# Substitutions in a minibinder against an N-acetyltransferase domain-containing protein

The surface that the binder covers has two parts: a loop rich in arginine and lysine that runs into the start of a helix, and a neighbouring helix that carries more basic side chains, a phenylalanine and a glutamate. It belongs to an N-acetyltransferase domain-containing protein, and the binder is a helical miniprotein of 94 residues.

The target sequence, which may be one domain of the full protein: MRVRNIQGEDYVKIHSVLNDWWGGRDMASMLLKLFFVHFQETSFIIEEDGETLGFLCGFFSQTHKDEAYVHFIGVNPKFRRKGIASTLYSYFFDSARANNRKVVKAITSPVNKKSIRFHQEIGFKIEAGDDEIDGVSVHTNYDGNGGSRVLFLKNV

The starting binder: SSPFEKFENAGKFNKDLAREAVENAEDSEVLKLFDIMLDFADGEDRFDYILDLIVGNLKKAIKNDPEFLEEFVKLAKEELTEEEIKKVAEKLAQ

Modelled complex:
Amino acid sequence: MRVRNIQGEDYVKIHSVLNDWWGGRDMASMLLKLFFVHFQETSFIIEEDGETLGFLCGFFSQTHKDEAYVHFIGVNPKFRRKGIASTLYSYFFDSARANNRKVVKAITSPVNKKSIRFHQEIGFKIEAGDDEIDGVSVHTNYDGNGGSRVLFLKNV
Amino acid sequence: SSPFEKFENAGKFNKDLAREAVENAEDSEVLKLFDIMLDFADGEDRFDYILDLIVGNLKKAIKNDPEFLEEFVKLAKEELTEEEIKKVAEKLAQ
């Protein structure tokens, strides 16, 4: 296994397989090329023998100088439960610490119970919001057409 | 609240709560419990621990209900890797 920063040419490679990773769901349309162009130093890929095992797209907040943010993390389902996601996060946490970021933030949909459980397991806490869905604190009207989100925070 | 709910709501994998949930699980709860436990497995060691903990419940439920096996096969195709399917098959055959 080799961990490296993403590069521009990785966008097409990941975009071409991402829907297959999600059972045919259109997740590739949510993959933002801007990370592969503008946020390479804060974004990571794990690969082995030319195969992509997982990736993380993130950045350091320009507005909140002590914060870093993870936008999208994906794992090849062939390599589930091999520590790929936690390894990607470990590289991001090290990068955040090296750049004087004290907090890493992320969000997910309240219906994505797998994501919620994973993030809590690796030490993220849920920020208290203004409502609750299925026993989970959420922030209502967060973005888009008013979707509710679970907000995660981890001190690093 | 039930052992299942205590395990589910713990916010991280707690081995004592997992054991209690498994010991008290009805056959109808076994698949959901297994699926939730897998969400906490980030490595092969955690998967192996979870499988060893729940395999007895899986065997019992398969024996007692033919529809359970069909549901289990669907879960395995969707959530397990090929390697994990092999491990489960080996454990169920013991």
């Amino acid at each position: 296994m080799r961990v490296r920063n993403i590069q521009g040419e990785d966008y097409v490679k990941i975009h071409s397989v991402l829907n297959d990773w999600w059972g045919g769901r259109d997740m590739a349309s949510m993959l933002l090329k801007l990370f592969f162009v503008h946020f390479q130093e804060t974004s990571f890929i794990i690969e082995e023998d030319g195969e992509t095992l997982g990736f993380l797209c993130g950045f350091f907040s320009q507005t909140h100088k002590d914060e870093a943010y993870v936008h999208f993390i994906g794992v090849n389902p062939k390599f589930r439960r091999k520590g790929i996601a936690s390894t990607l996060y470990s590289y991001f946490f090290d990068s955040a610490r090296a750049n004087n970021r004290k907090v890493v933030k992320a969000i997910t949909s309240p219906v994505n119970k797998k994501s919620i459980r994973f993030h809590q397991e690796i030490g993220f806490k849920i920020e208290a919001g203004d409502d609750e869905i299925d026993g989970v604190s959420v922030h209502t009207n967060y973005d888009g057409n008013g979707g509710s989100r679970v907000l995660f925070l981890k001190n690093v | 609240s039930s052992p299942f709910e205590k395990f589910e709501n713990a916010g991280k994998f707690n081995k004592d709560l997992a054991r209690e949930a498994v010991e008290n699980a009805e056959d109808s709860e076994v698949l959901k419990l297994f699926d939730i436990m897998l969400d906490f497995a980030d490595g092969e060691d955690r998967f192996d621990y979870i499988l060893d903990l729940i395999v007895g419940n899986l065997k019992k439920a398969i024996k007692n209900d033919p529809e359970f096996l069909e549901e289990f096969v669907k879960l395995a195709k969707e959530e397990l890797t090929e390697e994990e399917i092999k491990k489960v098959a080996e454990k169920l055959a013991q």

All structures and binding changes described here are computational predictions, and none has been observed in an experiment. Each trial makes one or more substitutions in the template, meaning the best design so far, which at first is the starting binder.

1. What happens when the binder takes I36->R and E79->S together? Predicted binding is greatly reduced. In the template, I36 rests against target R117, while E79 makes backbone hydrogen bonds to target R80 and R81 and a salt bridge with target K114. The variant cannot be placed reliably on the target, so its contacts are unknown. Adding a positive charge and removing a negative one probably suits this basic surface poorly, but neither substitution can be blamed alone.

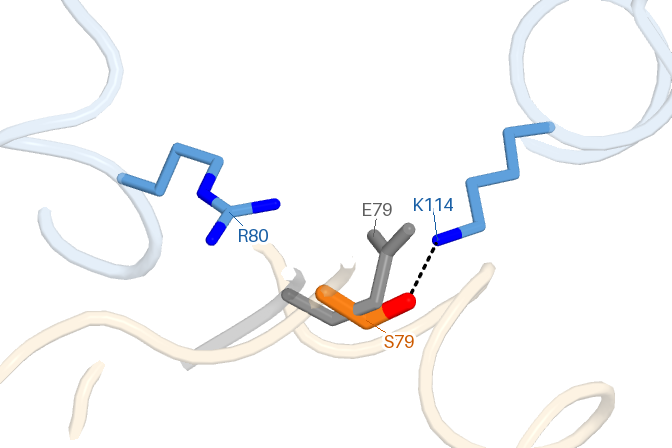
E79->S near target R80 and K114, with the old side chain in gray, the new one in orange and target residues in blue. In every panel, a dashed line is a polar contact in that particular model; only those that persist from model to model count as bonds in the text.

2. Does K60->R, in the binder's fourth helix, make a difference? It is predicted to be neutral. Neither the lysine nor the arginine keeps up any contact with the target, and the charge is conserved, so there is little reason for the interface to respond. The template keeps K60.

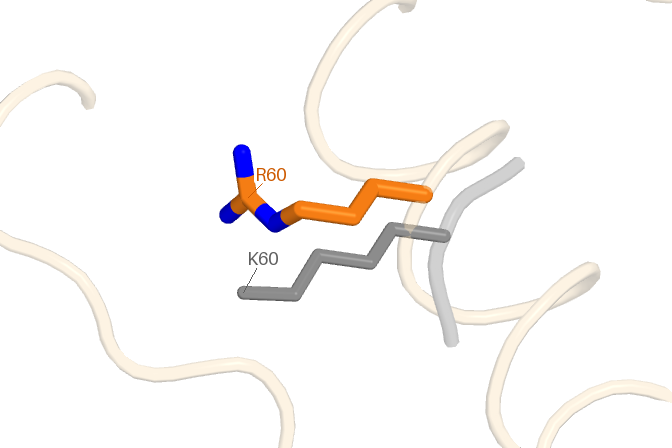
K60->R, with no target residue near enough to be drawn.

3. How does the binder fare with F40->K and E78->M? The pair is predicted to be severely damaging. F40, in the third helix, normally lies against target R117 and E121, and E78 makes a backbone hydrogen bond to target R80. No dependable bound arrangement emerges for the variant. Lysine may be a poor replacement for a broad aromatic surface, and both substitutions make the binder less negative, so either could contribute.

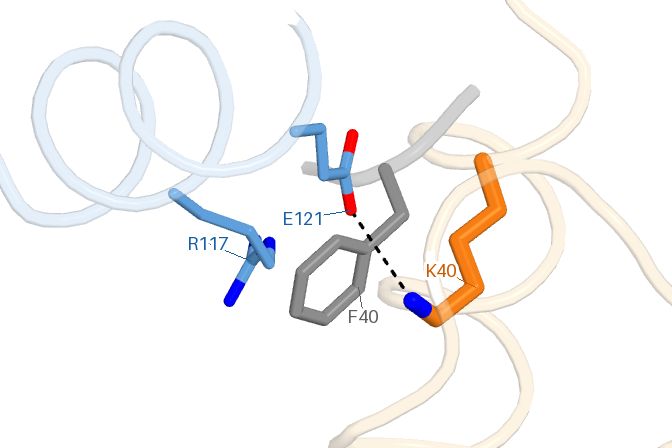
F40->K with target R117 and E121.

4. What of L38->P combined with D42->S? These substitutions are expected to hurt badly, and they leave the binder's position uncertain. In the template, L38 only grazes target R81, whereas D42 hydrogen bonds to target S86 and pairs its backbone with that of target G83. Proline lacks an amide hydrogen and may distort the third helix, while serine gives up the charge and some of the reach of aspartate. The trial does not separate these explanations.

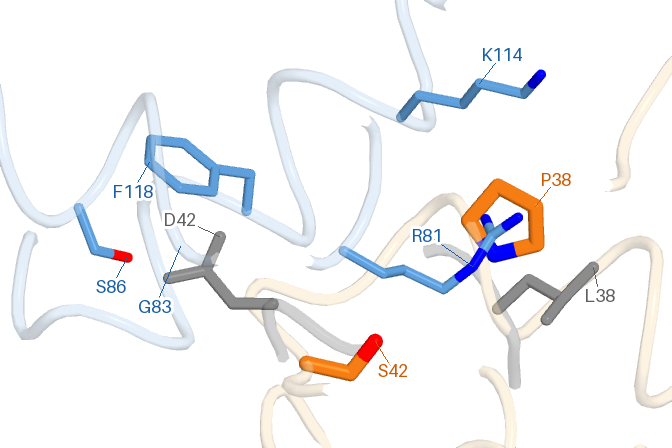
D42->S and L38->P with target R81, G83, S86, K114 and F118.

5. Suppose two acidic side chains change length, through D35->E and E79->D: what follows? Predicted binding is improved, and both substitutions enter the template. Binder D35 and E79 each had a salt bridge with target K114. Now E35 has no lasting contact, and D79 keeps only the backbone hydrogen bonds to target R80 and R81. The contacts do not explain the gain, although they suggest that these particular salt bridges are dispensable.

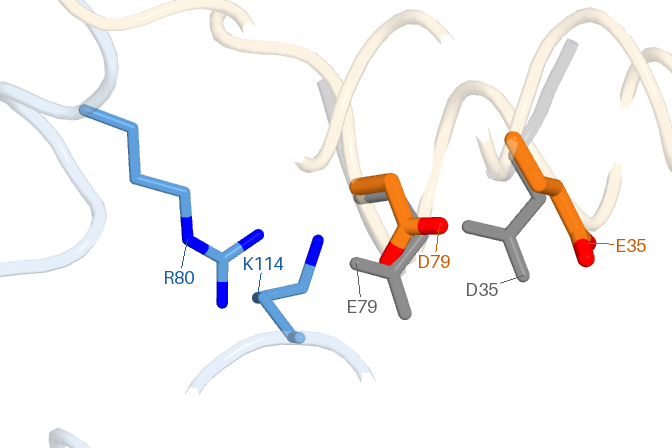
E79->D and D35->E with target R80 and K114.

6. How does the new template respond to E8->P and I36->L? The modelled interface deteriorates sharply. Both original residues engage target R117, E8 through a salt bridge and I36 through packing. The variant sits differently on the target, with P8 just brushing target S86 and L36 just brushing target E121 and I122. Loss of the charge pair, a proline in the first helix or the different branching of leucine might each encourage the shift.

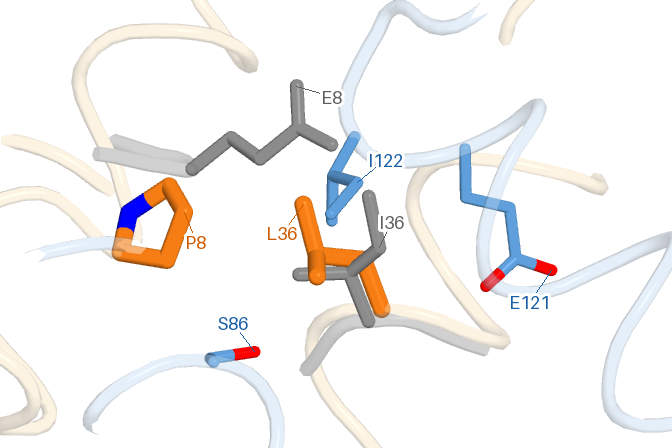
I36->L and E8->P with target S86, E121 and I122, the earlier binder overlaid on the variant's pose.

7. What does L38->K do on its own? It is predicted to be strongly deleterious. Where leucine scarcely reaches target R81, lysine brings a positive charge close to both R81 and K114 of the target, and the neighbouring binder residue D39 loses its salt bridge with that K114. Repulsion is the likely cause. A position with almost no contact can still be sensitive to the charges around it.

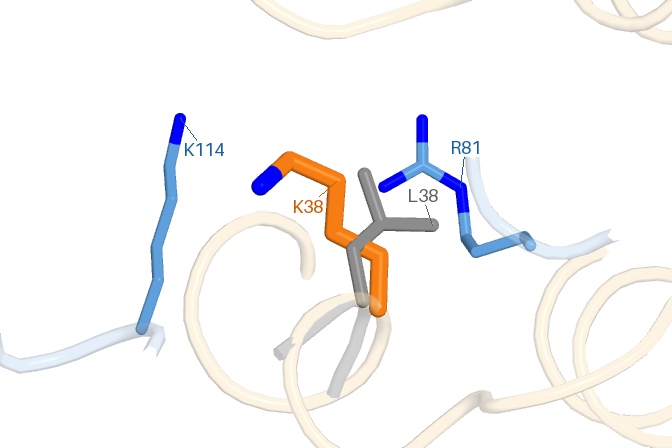
L38->K with target R81 and K114.

8. Does the extra methylene of D45->E matter? Yes, predicted binding is reduced. Neither side chain holds a steady contact with the target, and the variant even gains a hydrogen bond between the backbones of binder G43 and target R81. The contacts leave this result unexplained, and the template keeps D45.

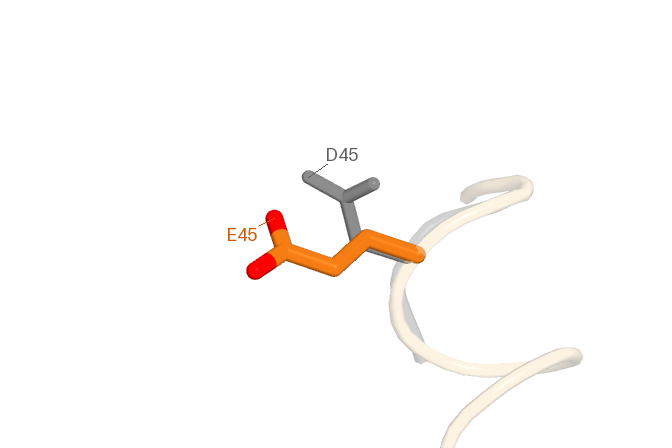
D45->E, with no target residue within drawing range.

9. Which way do G11->D and I36->V move the design? Together they are expected to hurt. Binder G11 lightly touches target Q120 and E121, whereas D11 settles against Q120 and forms a salt bridge with target K125. V36 still meets target R117, as isoleucine did, and binder D42 gains a backbone hydrogen bond with target K82. However, binder F40 no longer packs against target E121. That loss, or the smaller side chain at 36, may outweigh the added polar contacts.

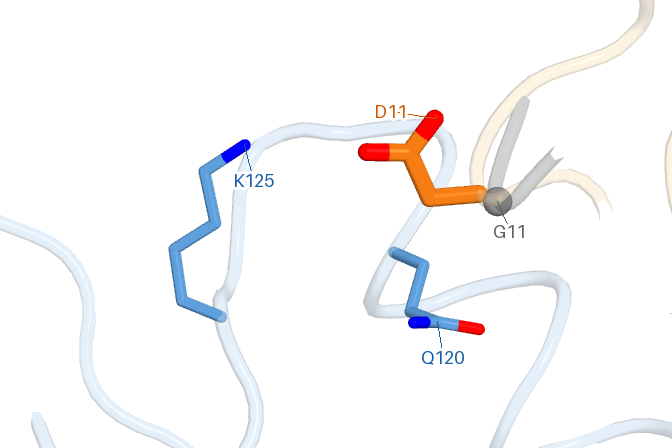
G11->D with target Q120 and K125.

10. What if two acids become amides, with D42->N and E83->Q? Predicted binding is reduced by a wide margin. N42 lies against target F118 but lacks the hydrogen bonds that D42 makes with target G83 and S86. Q83 hardly reaches target K82, the salt bridge partner of E83. The disturbance also spreads: binder F40 loses its packing against target E121, and target R81 loses both its packing with binder A41 and its backbone bond with binder E44. Since amides are close in size to these acids, charge or hydrogen bonding is the probable cause.

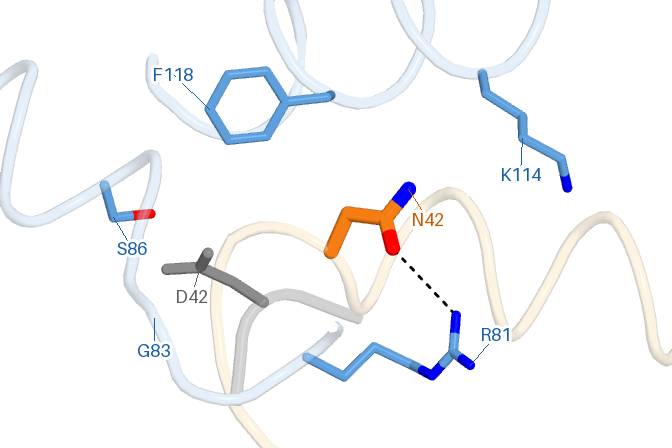
D42->N with target R81, G83, S86, K114 and F118.

11. What comes of pairing D42->H with F47->D? The combination is predicted to be highly damaging, and it yields no trustworthy structure of the complex. Histidine puts a bulkier, mostly neutral ring where binder D42 bonds to target G83 and S86. Binder F47 has only a glancing contact with target R81, but a charged replacement could also upset the binder's own packing. Adding an acid at 47 does not, in any case, make up for the changes.

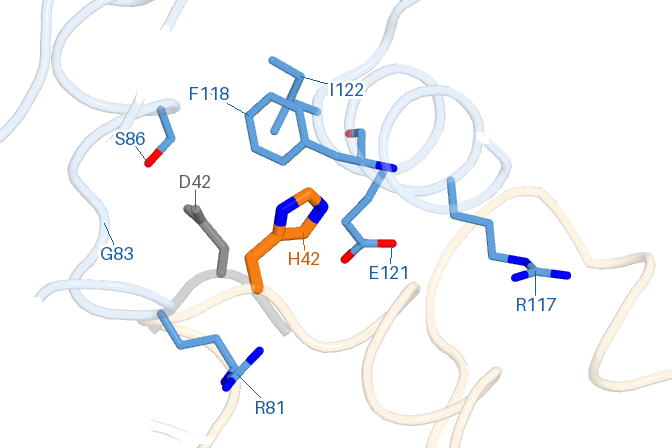
D42->H overlaid on the template's pose, with target residues including R81, G83, S86 and F118.

12. How do I36->W and A41->D perform? They are expected to hurt greatly. In the template, I36 fits against target R117 and A41 against target R81, but the variant has no well-defined placement. An aspartate beside an arginine looks attractive, yet both new side chains are larger than the old, and crowding at either position could defeat any electrostatic benefit.

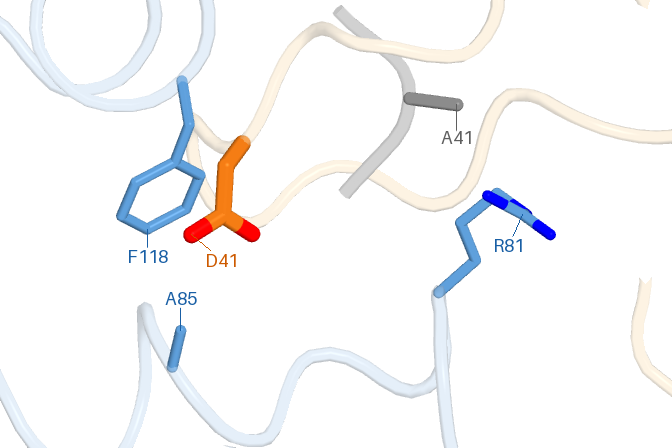
A41->D overlaid on the template's pose, with target R81, A85 and F118.

13. What is the effect of adding a hydroxyl through F13->Y? The modelled interface deteriorates. Tyrosine keeps the backbone hydrogen bond that phenylalanine makes to target E121. Elsewhere, binder L38 gains packing against target R81, while binder F40 loses it against target E121. The same loss accompanies trials 9 and 10, which suggests, without proving, that this contact matters.

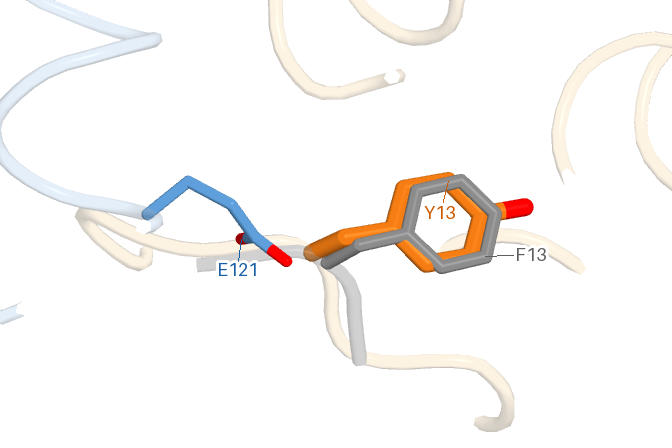
F13->Y with target E121.

14. What happens when G43->F places an aromatic ring in the loop after the binder's third helix? The substitution is predicted to be beneficial, and it joins the template. Glycine only skims target R81, K82 and G83, whereas phenylalanine packs against target G83 and S86. Next door, binder D42 gains packing against target G83 and F118 and a hydrogen bond to the backbone of target S86. Because target G83 has no side chain, it plausibly lets the ring lie close, which may in turn seat D42 more snugly.

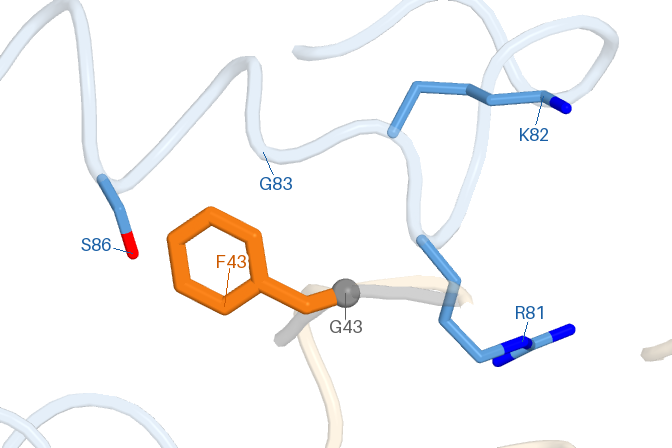
G43->F with target R81, K82, G83 and S86.

15. With F43 in place, what does D42->N do by itself? It is predicted to be severely deleterious, so the template keeps D42. The aspartate engages target G83, S86 and F118, but with asparagine no reliable binding arrangement is found. Here the effect belongs to position 42 alone. A carboxylate is well suited to the exposed backbone amides and partial positive charge at the start of a helix, where target S86 sits. That may explain why the variants carrying serine, histidine or asparagine here all do so poorly.

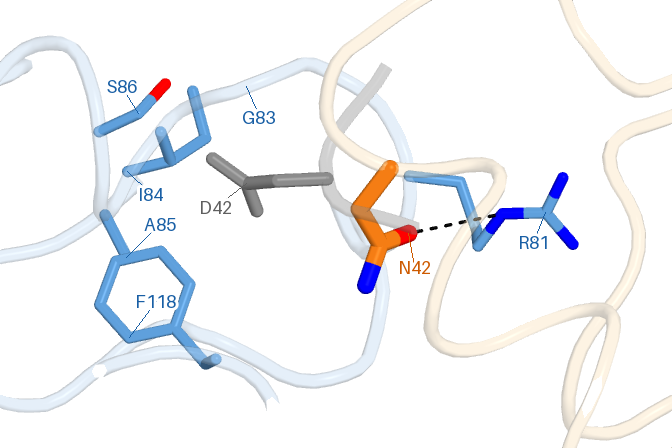
D42->N with target R81, G83, I84, A85, S86 and F118.

The best design carries D35->E, E79->D and G43->F. Its predicted binding is greatly improved over that of the starting binder, and its interface is modelled with confidence.

Its sequence: SSPFEKFENAGKFNKDLAREAVENAEDSEVLKLFEIMLDFADFEDRFDYILDLIVGNLKKAIKNDPEFLEEFVKLAKEDLTEEEIKKVAEKLAQ

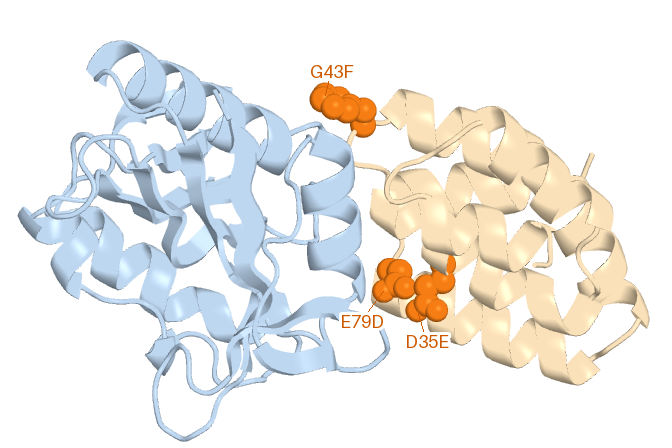
The whole final complex, with the target in pale blue, the binder in pale orange and the side chains that differ from the start as orange spheres.

What, then, does this target want from a binder? The predictions favor an acidic face built around a closely fitted loop. The clearest preferences are for aspartate at binder position 42, hydrogen bonded to target G83 and S86, and for phenylalanine over glycine at 43. Around them, binder E8 and D39 pair with target R117, D39 also with target K114, E44 and E83 with target K82, and E84 with target R81, while binder R46 answers the acidic target E121. Several of these pairs are seen in the model but never tested by substitution.

Nonpolar packing comes from binder I36 and F40 against the target helix bearing R117 and E121, and from binder A41 and F47 against target R81. The predictions favor keeping these side chains, although each is changed only alongside another substitution. Binder positions 13, 44, 78 and 79 add backbone hydrogen bonds, and E35 with D79 is favored as a pair despite giving up salt bridges.

The predictions argue against placing positive charge near target R81 and K114 or neutralizing binder D42. Less certainly, they also disfavor prolines in the binder's helices and changes that draw binder F40 away from target E121. Even conservative substitutions such as D45->E and F13->Y can lower predicted binding, so each needs to be judged on the whole interface.